Nanobody design against an IraD/Gp25-like domain-containing protein

Target sequence: MLSGTNRVTGRPLSGLDHLKQSVADILNTPIGSRVIRRTYGSKLPRLIDAPWSPDLRLDVIAATGEALDRWESRIEVTRVATYHAFEDGKAQVMVDVEGNYLPTGEPIKLEGIKIL

Starting nanobody sequence: EVQLVESGGGLVQPGGSLRLSCAASGRTSNIYVMAWYRQAPGKGRELVAGITKNKLEVYADSVKGRFTISRDNAKNTLYLQMNSLRPEDTAVYYCAARDRSSGGSLGSGGLDFDYWGQGTLVTVSS

Structure prediction before any mutation:
Amino acid sequence: MLSGTNRVTGRPLSGLDHLKQSVADILNTPIGSRVIRRTYGSKLPRLIDAPWSPDLRLDVIAATGEALDRWESRIEVTRVATYHAFEDGKAQVMVDVEGNYLPTGEPIKLEGIKIL
Amino acid sequence: EVQLVESGGGLVQPGGSLRLSCAASGRTSNIYVMAWYRQAPGKGRELVAGITKNKLEVYADSVKGRFTISRDNAKNTLYLQMNSLRPEDTAVYYCAARDRSSGGSLGSGGLDFDYWGQGTLVTVSS
């Protein structure tokens, strides 16, 4: 058994992997799509059909910040970036999230989150 | 409702600086996004910079590195620090604000701003 401070959730690296999965799930779940907790998720899935523009980038960043403030308490978000990546011949909206990981107090980056 | 009043516009030489302010009054506590737009003669209105209540920022590519948006949530005031001004920055600058969607309404208030100021003219000219 590891001494005193460790949890079933595992090592710090495992905790960040779990955090990234949680963030991706929140951002890719359309609000209203769950039977339980119908406010869970984000506005992002409904936004990404719009033309790429500075206005869309603002909306993406705002929706990301709002959703994570509500649903992911382990991160205090300090920066959000959004960009296109091209995969299989089509544009893919990507989000990078930076913030403070509150369980350790350390800054973190969650990069390359695809918005489906 | 919410009123937005811009100030700080004026005439400035290329390479100069201006600081725009936008005071919000009568506002509800639900204003989540504020932004600066500009409209040059003969052109459409374009986003310059935006900022969320928790200080997440976006800039148009043409102003990134030269302009800084900020907000003071206690004073309900939005700012735009404009440095290294160029003649192509000449425009009427508008403050805009958007409410957070109501708890029961999905998708409302997403892409449009609810409140607009009257505009303040910035002229960059020798």

The site on this IraD/Gp25-like protein is mostly helical. Target Leu58, Ile61 and Ala62 form a nonpolar patch bordered by Arg57, the acidic Asp55, Asp59, Glu66 and Asp69, and a strand spanning Val77 to Val80. The starting nanobody engages it with all three CDR loops and part of its framework.

All structures and binding outcomes here are computed predictions, not assay measurements. Numbering runs sequentially along each chain, without an antibody scheme. Every edit is to the binder, and each variant is built on and compared with the baseline, the best design so far.

1. Glu57→Thr + Leu106→Lys + Gly107→Tyr. Beforehand, Glu57 grazes target Ile61, Leu106 grazes target Ile31, Gly32 and Arg46, and Gly107 has no lasting partner. Predicted affinity is higher, and the variant becomes the baseline. In CDR3, Tyr107 lies against target Ala50, Asp55, Leu56 and Asp59, and hydrogen-bonds to Ser53 and the Leu56 backbone. The other two edits add no contacts, so the new ring is the likeliest contributor, though it is not tested alone.

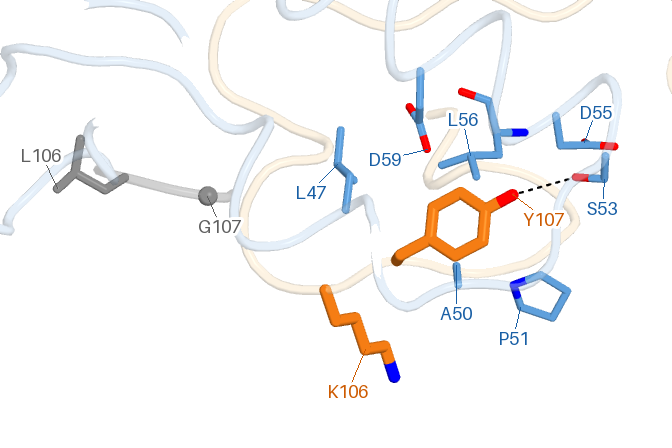
Gly107→Tyr and Leu106→Lys near target Ala50, Ser53 and Asp59, with the old binder overlaid on the new pose, old side chains gray, new ones orange and target residues blue. These views use one predicted model apiece and draw its polar contacts as dashes; the text counts only contacts that most of the models share.

2. Lys53→Arg + Val58→Leu + Arg98→Lys. Lys53 is unengaged, Val58 in CDR2 touches target Arg57, Leu58 and Ile61, and Arg98 forms a salt bridge with target Asp59. The edits are predicted to strengthen binding and are kept. Binder Leu58 also reaches target Pro54, and binder Asn54 gains a hydrogen bond to target Asp69. Fuller coverage of the nonpolar patch may outweigh losses that include the Asp59 bridge and backbone hydrogen bonds.

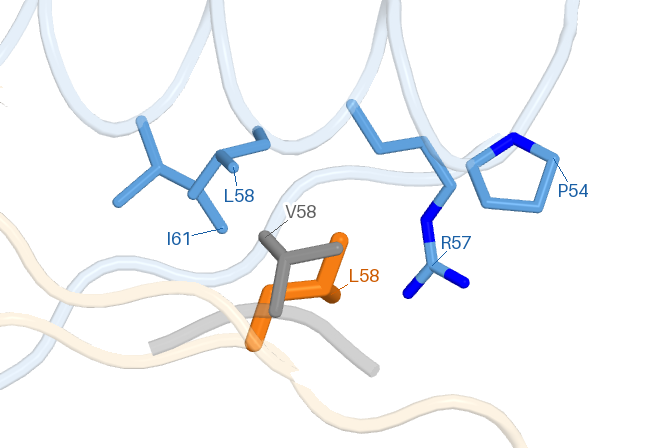
Val58→Leu beside target Pro54, Arg57, Leu58 and Ile61.

3. Arg100→Tyr. This CDR3 arginine pairs with target Glu66. Predicted affinity is about the same, so the baseline stands. The tyrosine rests against target Lys43 and Glu66, with a backbone hydrogen bond to the former, while binder Arg53 picks up a salt bridge to Glu66. These gains plausibly offset the lost pair.

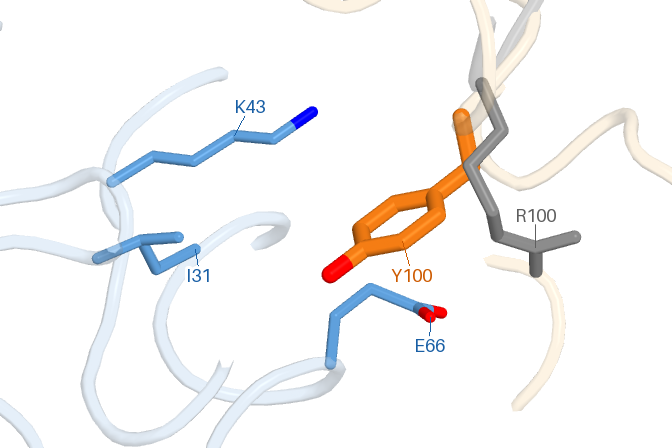
Arg100→Tyr with target Ile31, Lys43 and Glu66.

4. Tyr32→Phe + Asn54→Met + Leu111→Tyr. Tyr32 in CDR1 covers target Ala62 and Glu66, Asn54 hydrogen-bonds to target Asp69, and Leu111 touches target Asp59. The prediction hardly moves, and none is kept. Phe32 preserves the ring's contacts and Met54 lies over target Gly65 and Asp69, but Tyr111 disengages, so a gain and a loss may cancel.

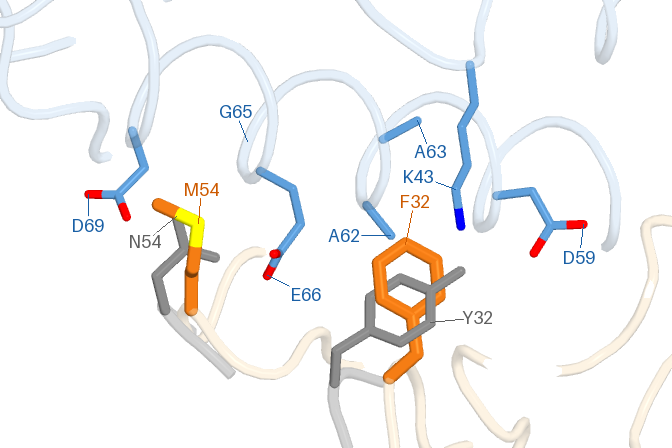
Tyr32→Phe and Asn54→Met near target Ala62, Gly65, Glu66 and Asp69.

5. Leu58→Lys. The leucine sits among target Pro54, Arg57, Leu58 and Ile61. Predicted affinity is far lower, and the edit is dropped. Lysine keeps its packing only with target Ile61 and brings a positive charge close to target Arg57. Repulsion and lost nonpolar contact probably both contribute.

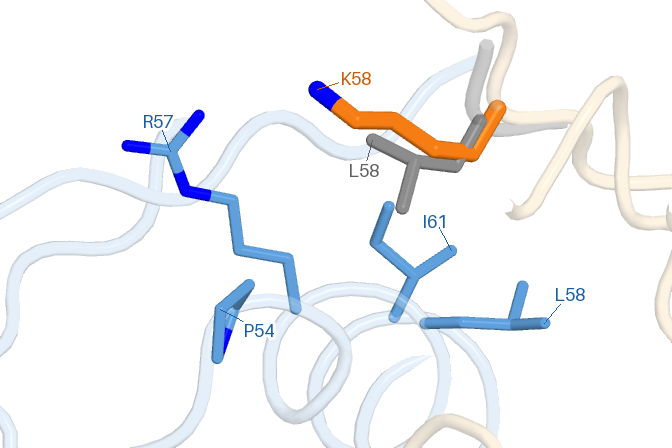
Leu58→Lys among target Pro54, Arg57, Leu58 and Ile61.

6. Asn54→Leu. The CDR2 asparagine hydrogen-bonds to target Asp69. This variant comes out ahead in the prediction and becomes the baseline. Leu54 settles against target Gly65 and Asp69, and neighbouring binder Arg53 forms salt bridges with target Glu66 and Asp69. Glycine leaves room on a helix surface, which leucine may fill while helping to position the arginine.

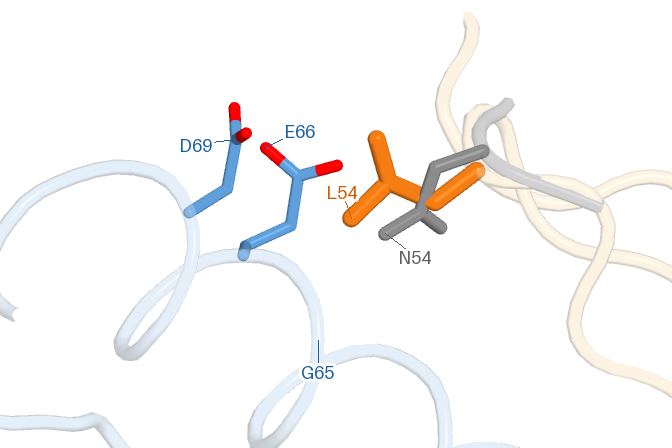
Asn54→Leu beside target Gly65, Glu66 and Asp69.

7. Tyr32→Phe + Leu56→Tyr + Leu58→Trp. Tyr32 meets target Ala62 and Glu66, binder Leu56 spans target Ile61 and Val77 to Val80, and binder Leu58 covers target Arg57, Leu58 and Ile61. The variant falls far behind in the prediction and is set aside. It cannot be placed reliably on the target, so its contacts are unknown. Since Phe32 is tolerated in variant 4, crowding by one or both large CDR2 rings is a reasonable guess.

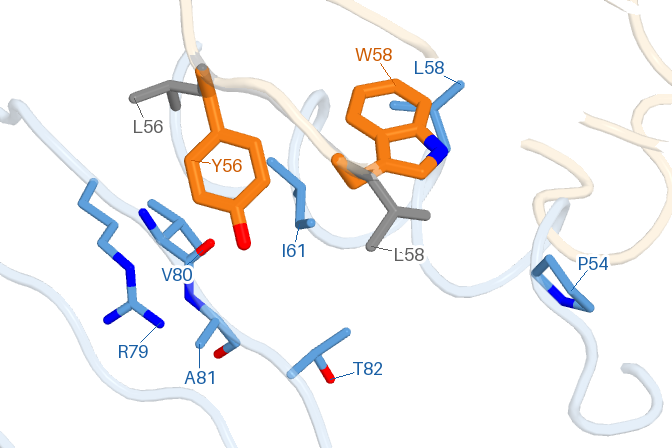
Leu56→Tyr and Leu58→Trp, overlaid on the earlier design's pose, near target Pro54, Leu58, Ile61 and Val80.

8. Asp99→Glu + Arg100→Tyr + Gly110→Ala. In CDR3, Asp99 has no partner, Arg100 pairs with target Glu66, and Gly110 brushes target Leu56 and Asp59. Predicted binding is essentially unchanged, and the baseline stays. Tyr100 trades the salt bridge for contact with target Lys43, Glu99 remains free, and Ala110 just reaches target Asp55. That bridge again appears replaceable.

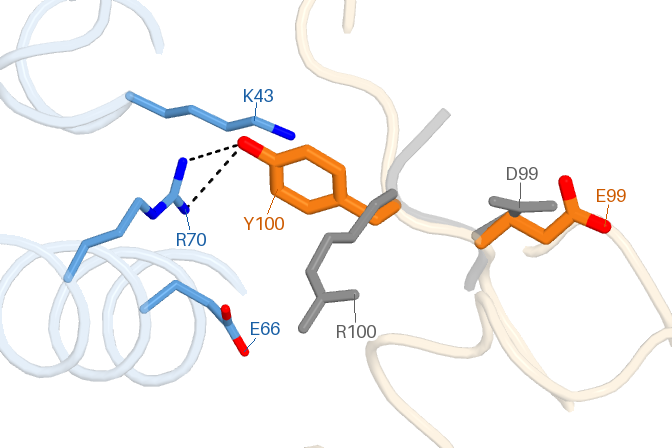
Arg100→Tyr and Asp99→Glu with target Lys43, Glu66 and Arg70.

9. Leu54→Ile + Leu56→Asp + Gly110→Leu. Leu54 covers target Gly65 and Asp69, binder Leu56 spans target Ile61 and the strand, and Gly110 skims target Leu56 and Asp59. Together the edits are predicted to weaken binding and are discarded. Asp56 hydrogen-bonds to the target Val80 backbone but leaves Ile61, Val77 and Thr78. Ile54 shifts to the latter two, and binder Leu58 also loses target Ile61. Placing a charge in this nonpolar cluster probably disturbs it.

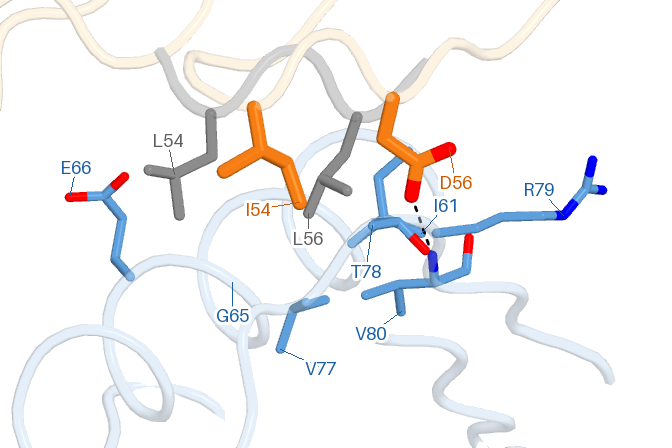
Leu56→Asp and Leu54→Ile near target Ile61, Gly65 and Val77 to Val80.

10. Arg100→Tyr + Ser105→Tyr + Gly110→Ala. Arg100 bridges to target Glu66, Ser105 is free, and Gly110 lightly touches target Leu56 and Asp59. The prediction is about level, leaving the baseline in place. Tyr100 disengages, while Tyr105 meets target Arg46 and binder Tyr32 hydrogen-bonds to target Lys43, apparently an even exchange.

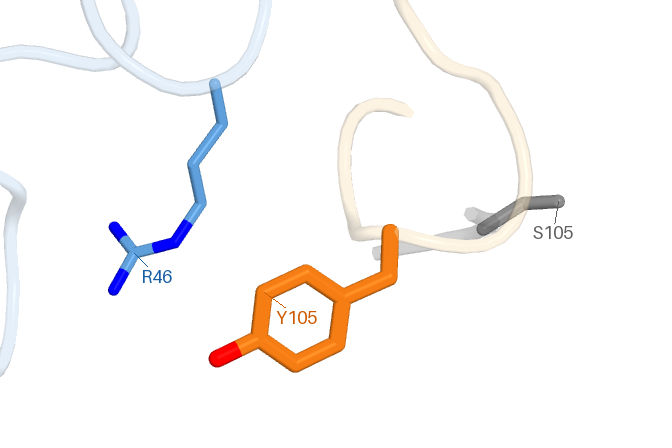
Ser105→Tyr beside target Arg46.

11. Val33→Glu + Leu58→Phe + Leu111→Thr. Val33 touches target Leu58, binder Leu58 covers target Arg57, Leu58 and Ile61, and Leu111 grazes target Asp55. Predicted affinity shows no clear change, and the edits are not adopted. Phe58 retains the leucine's contacts and adds target Pro54. Glu33 still touches target Leu58 but approaches the like-charged Asp59, and Thr111 loses contact. The ring seems to fit, perhaps balancing those costs.

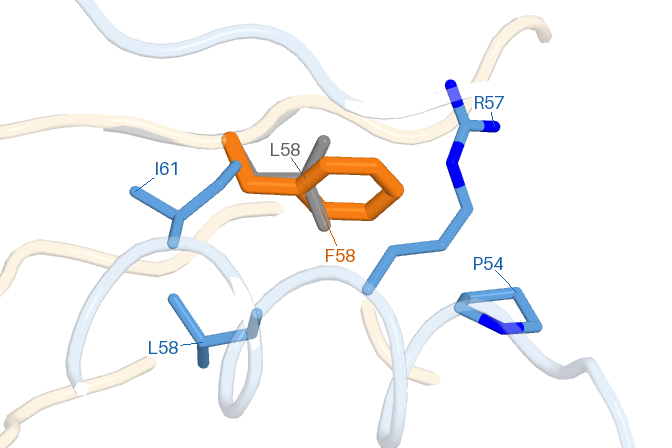
Leu58→Phe among target Pro54, Arg57, Leu58 and Ile61.

12. Ser105→Tyr. This CDR3 serine makes no persistent contact. The variant roughly ties in the prediction, so serine stays. Tyr105 now leans on target Lys43 instead of the Arg46 it meets in variant 10, suggesting that the ring has no fixed seat.

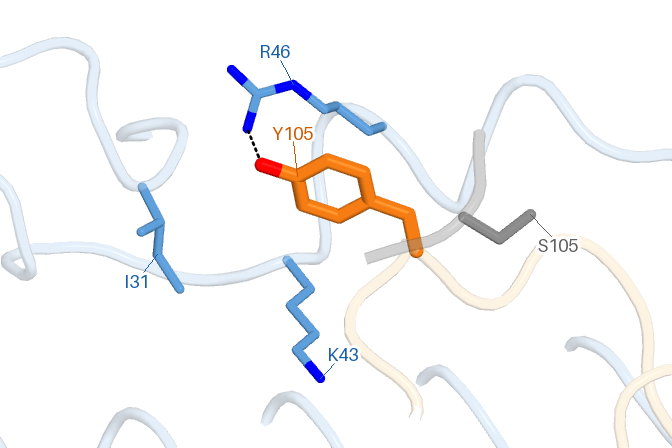
Ser105→Tyr near target Ile31, Lys43 and Arg46, with the old binder overlaid on the new pose.

13. Leu54→Asn + Asp99→Glu + Ser108→Gly. Leu54 rests on target Gly65 and Asp69, Asp99 is unengaged, and Ser108 brushes target Leu47. Predicted affinity is lower, and the baseline holds. Asn54 recovers its hydrogen bond to target Asp69, but binder Arg53 loses its salt bridges. This mirrors variant 6 and points to position 54, as contacts at the other edited positions are unchanged.

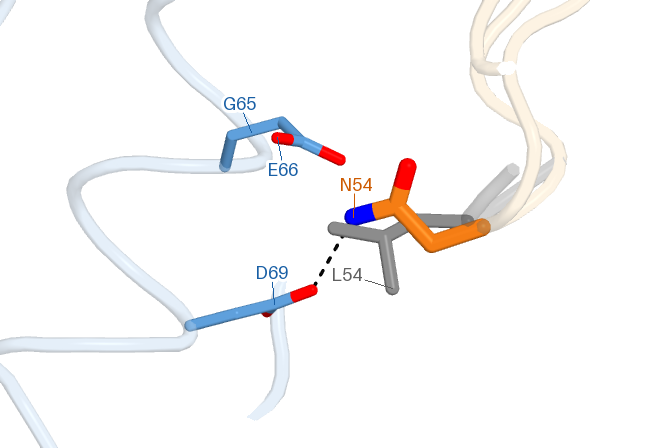
Leu54→Asn beside target Gly65, Glu66 and Asp69.

14. Leu56→Asn. The leucine lies against target Ile61 and Val77 to Val80. The edit is predicted to weaken binding and is not kept. Asn56 retains target Ile61 and Arg79 and hydrogen-bonds to the Val80 backbone, but covers less of the strand, and binder Leu54 loses target Asp69. As with aspartate, a hydrogen bond seems a poor substitute for broad nonpolar contact.

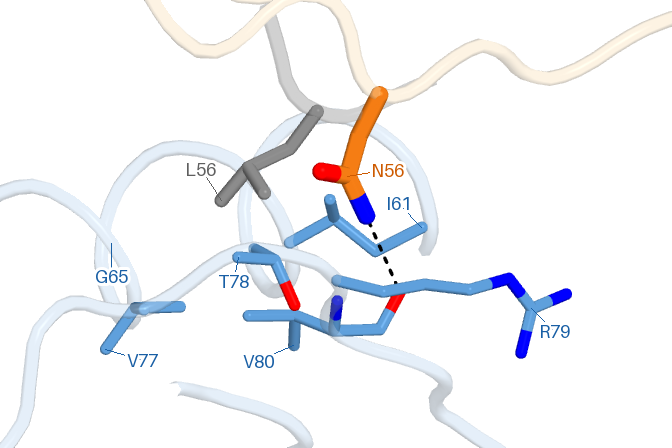
Leu56→Asn with target Ile61, Gly65 and Val77 to Val80.

15. Ile31→Thr + Asp99→Glu + Ser105→Tyr. None of the original residues, one in CDR1 and two in CDR3, consistently touches the target. The combination comes out ahead in the prediction and becomes the baseline. Tyr105 meets target Ile31, and binder Tyr32 gains hydrogen bonds to target Lys43 and Asp59, while Thr31 and Glu99 stay unengaged. Tyr105 alone makes no clear difference in variant 12. Thr31 may help reposition its neighbour, but the contacts do not settle which edits matter.

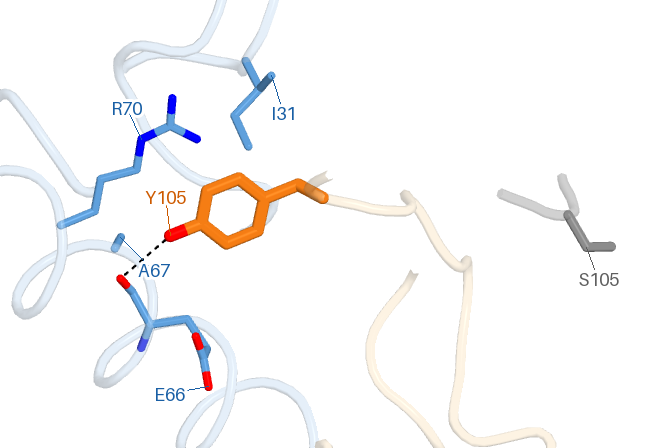
Ser105→Tyr near target Ile31, Glu66, Ala67 and Arg70, with the old binder overlaid on the new pose.

Variant 15 is the best design overall, with a confidently modelled interface and far higher predicted affinity than the start. It carries Ile31→Thr + Lys53→Arg + Asn54→Leu + Glu57→Thr + Val58→Leu + Arg98→Lys + Asp99→Glu + Ser105→Tyr + Leu106→Lys + Gly107→Tyr.

Final sequence: EVQLVESGGGLVQPGGSLRLSCAASGRTSNTYVMAWYRQAPGKGRELVAGITRLKLTLYADSVKGRFTISRDNAKNTLYLQMNSLRPEDTAVYYCAAKERSSGGYKYSGGLDFDYWGQGTLVTVSS

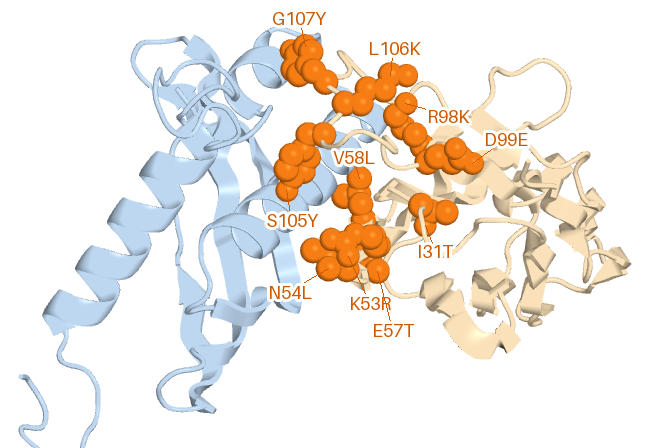
The whole final complex, with the target pale blue, the binder pale orange and side chains that differ from the start as orange spheres.

The predictions favor a nonpolar CDR2 core on the binder: Leu54 over target Gly65, Leu56 between target Ile61 and the strand, and Leu58 on the helical patch, where phenylalanine also appears tolerated. Around that core they favor binder Arg53 pairing with target Glu66 and Asp69, and an aromatic ring at binder position 32 over target Ala62. Framework Tyr37 and Leu47 also contact the target, but are never varied.

CDR3 looks more permissive. Binder Arg100 can give way to tyrosine, and Tyr105 and Tyr107 arrive in favorable combinations, though their partners shift, with Tyr107 ending against target Arg46. On the binder, the predictions argue against lysine at 58, asparagine at 54, small polar or acidic residues at 56, and large rings at 56 and 58 together. At 54 and 56, they favor keeping nonpolar coverage over trading it for a hydrogen bond.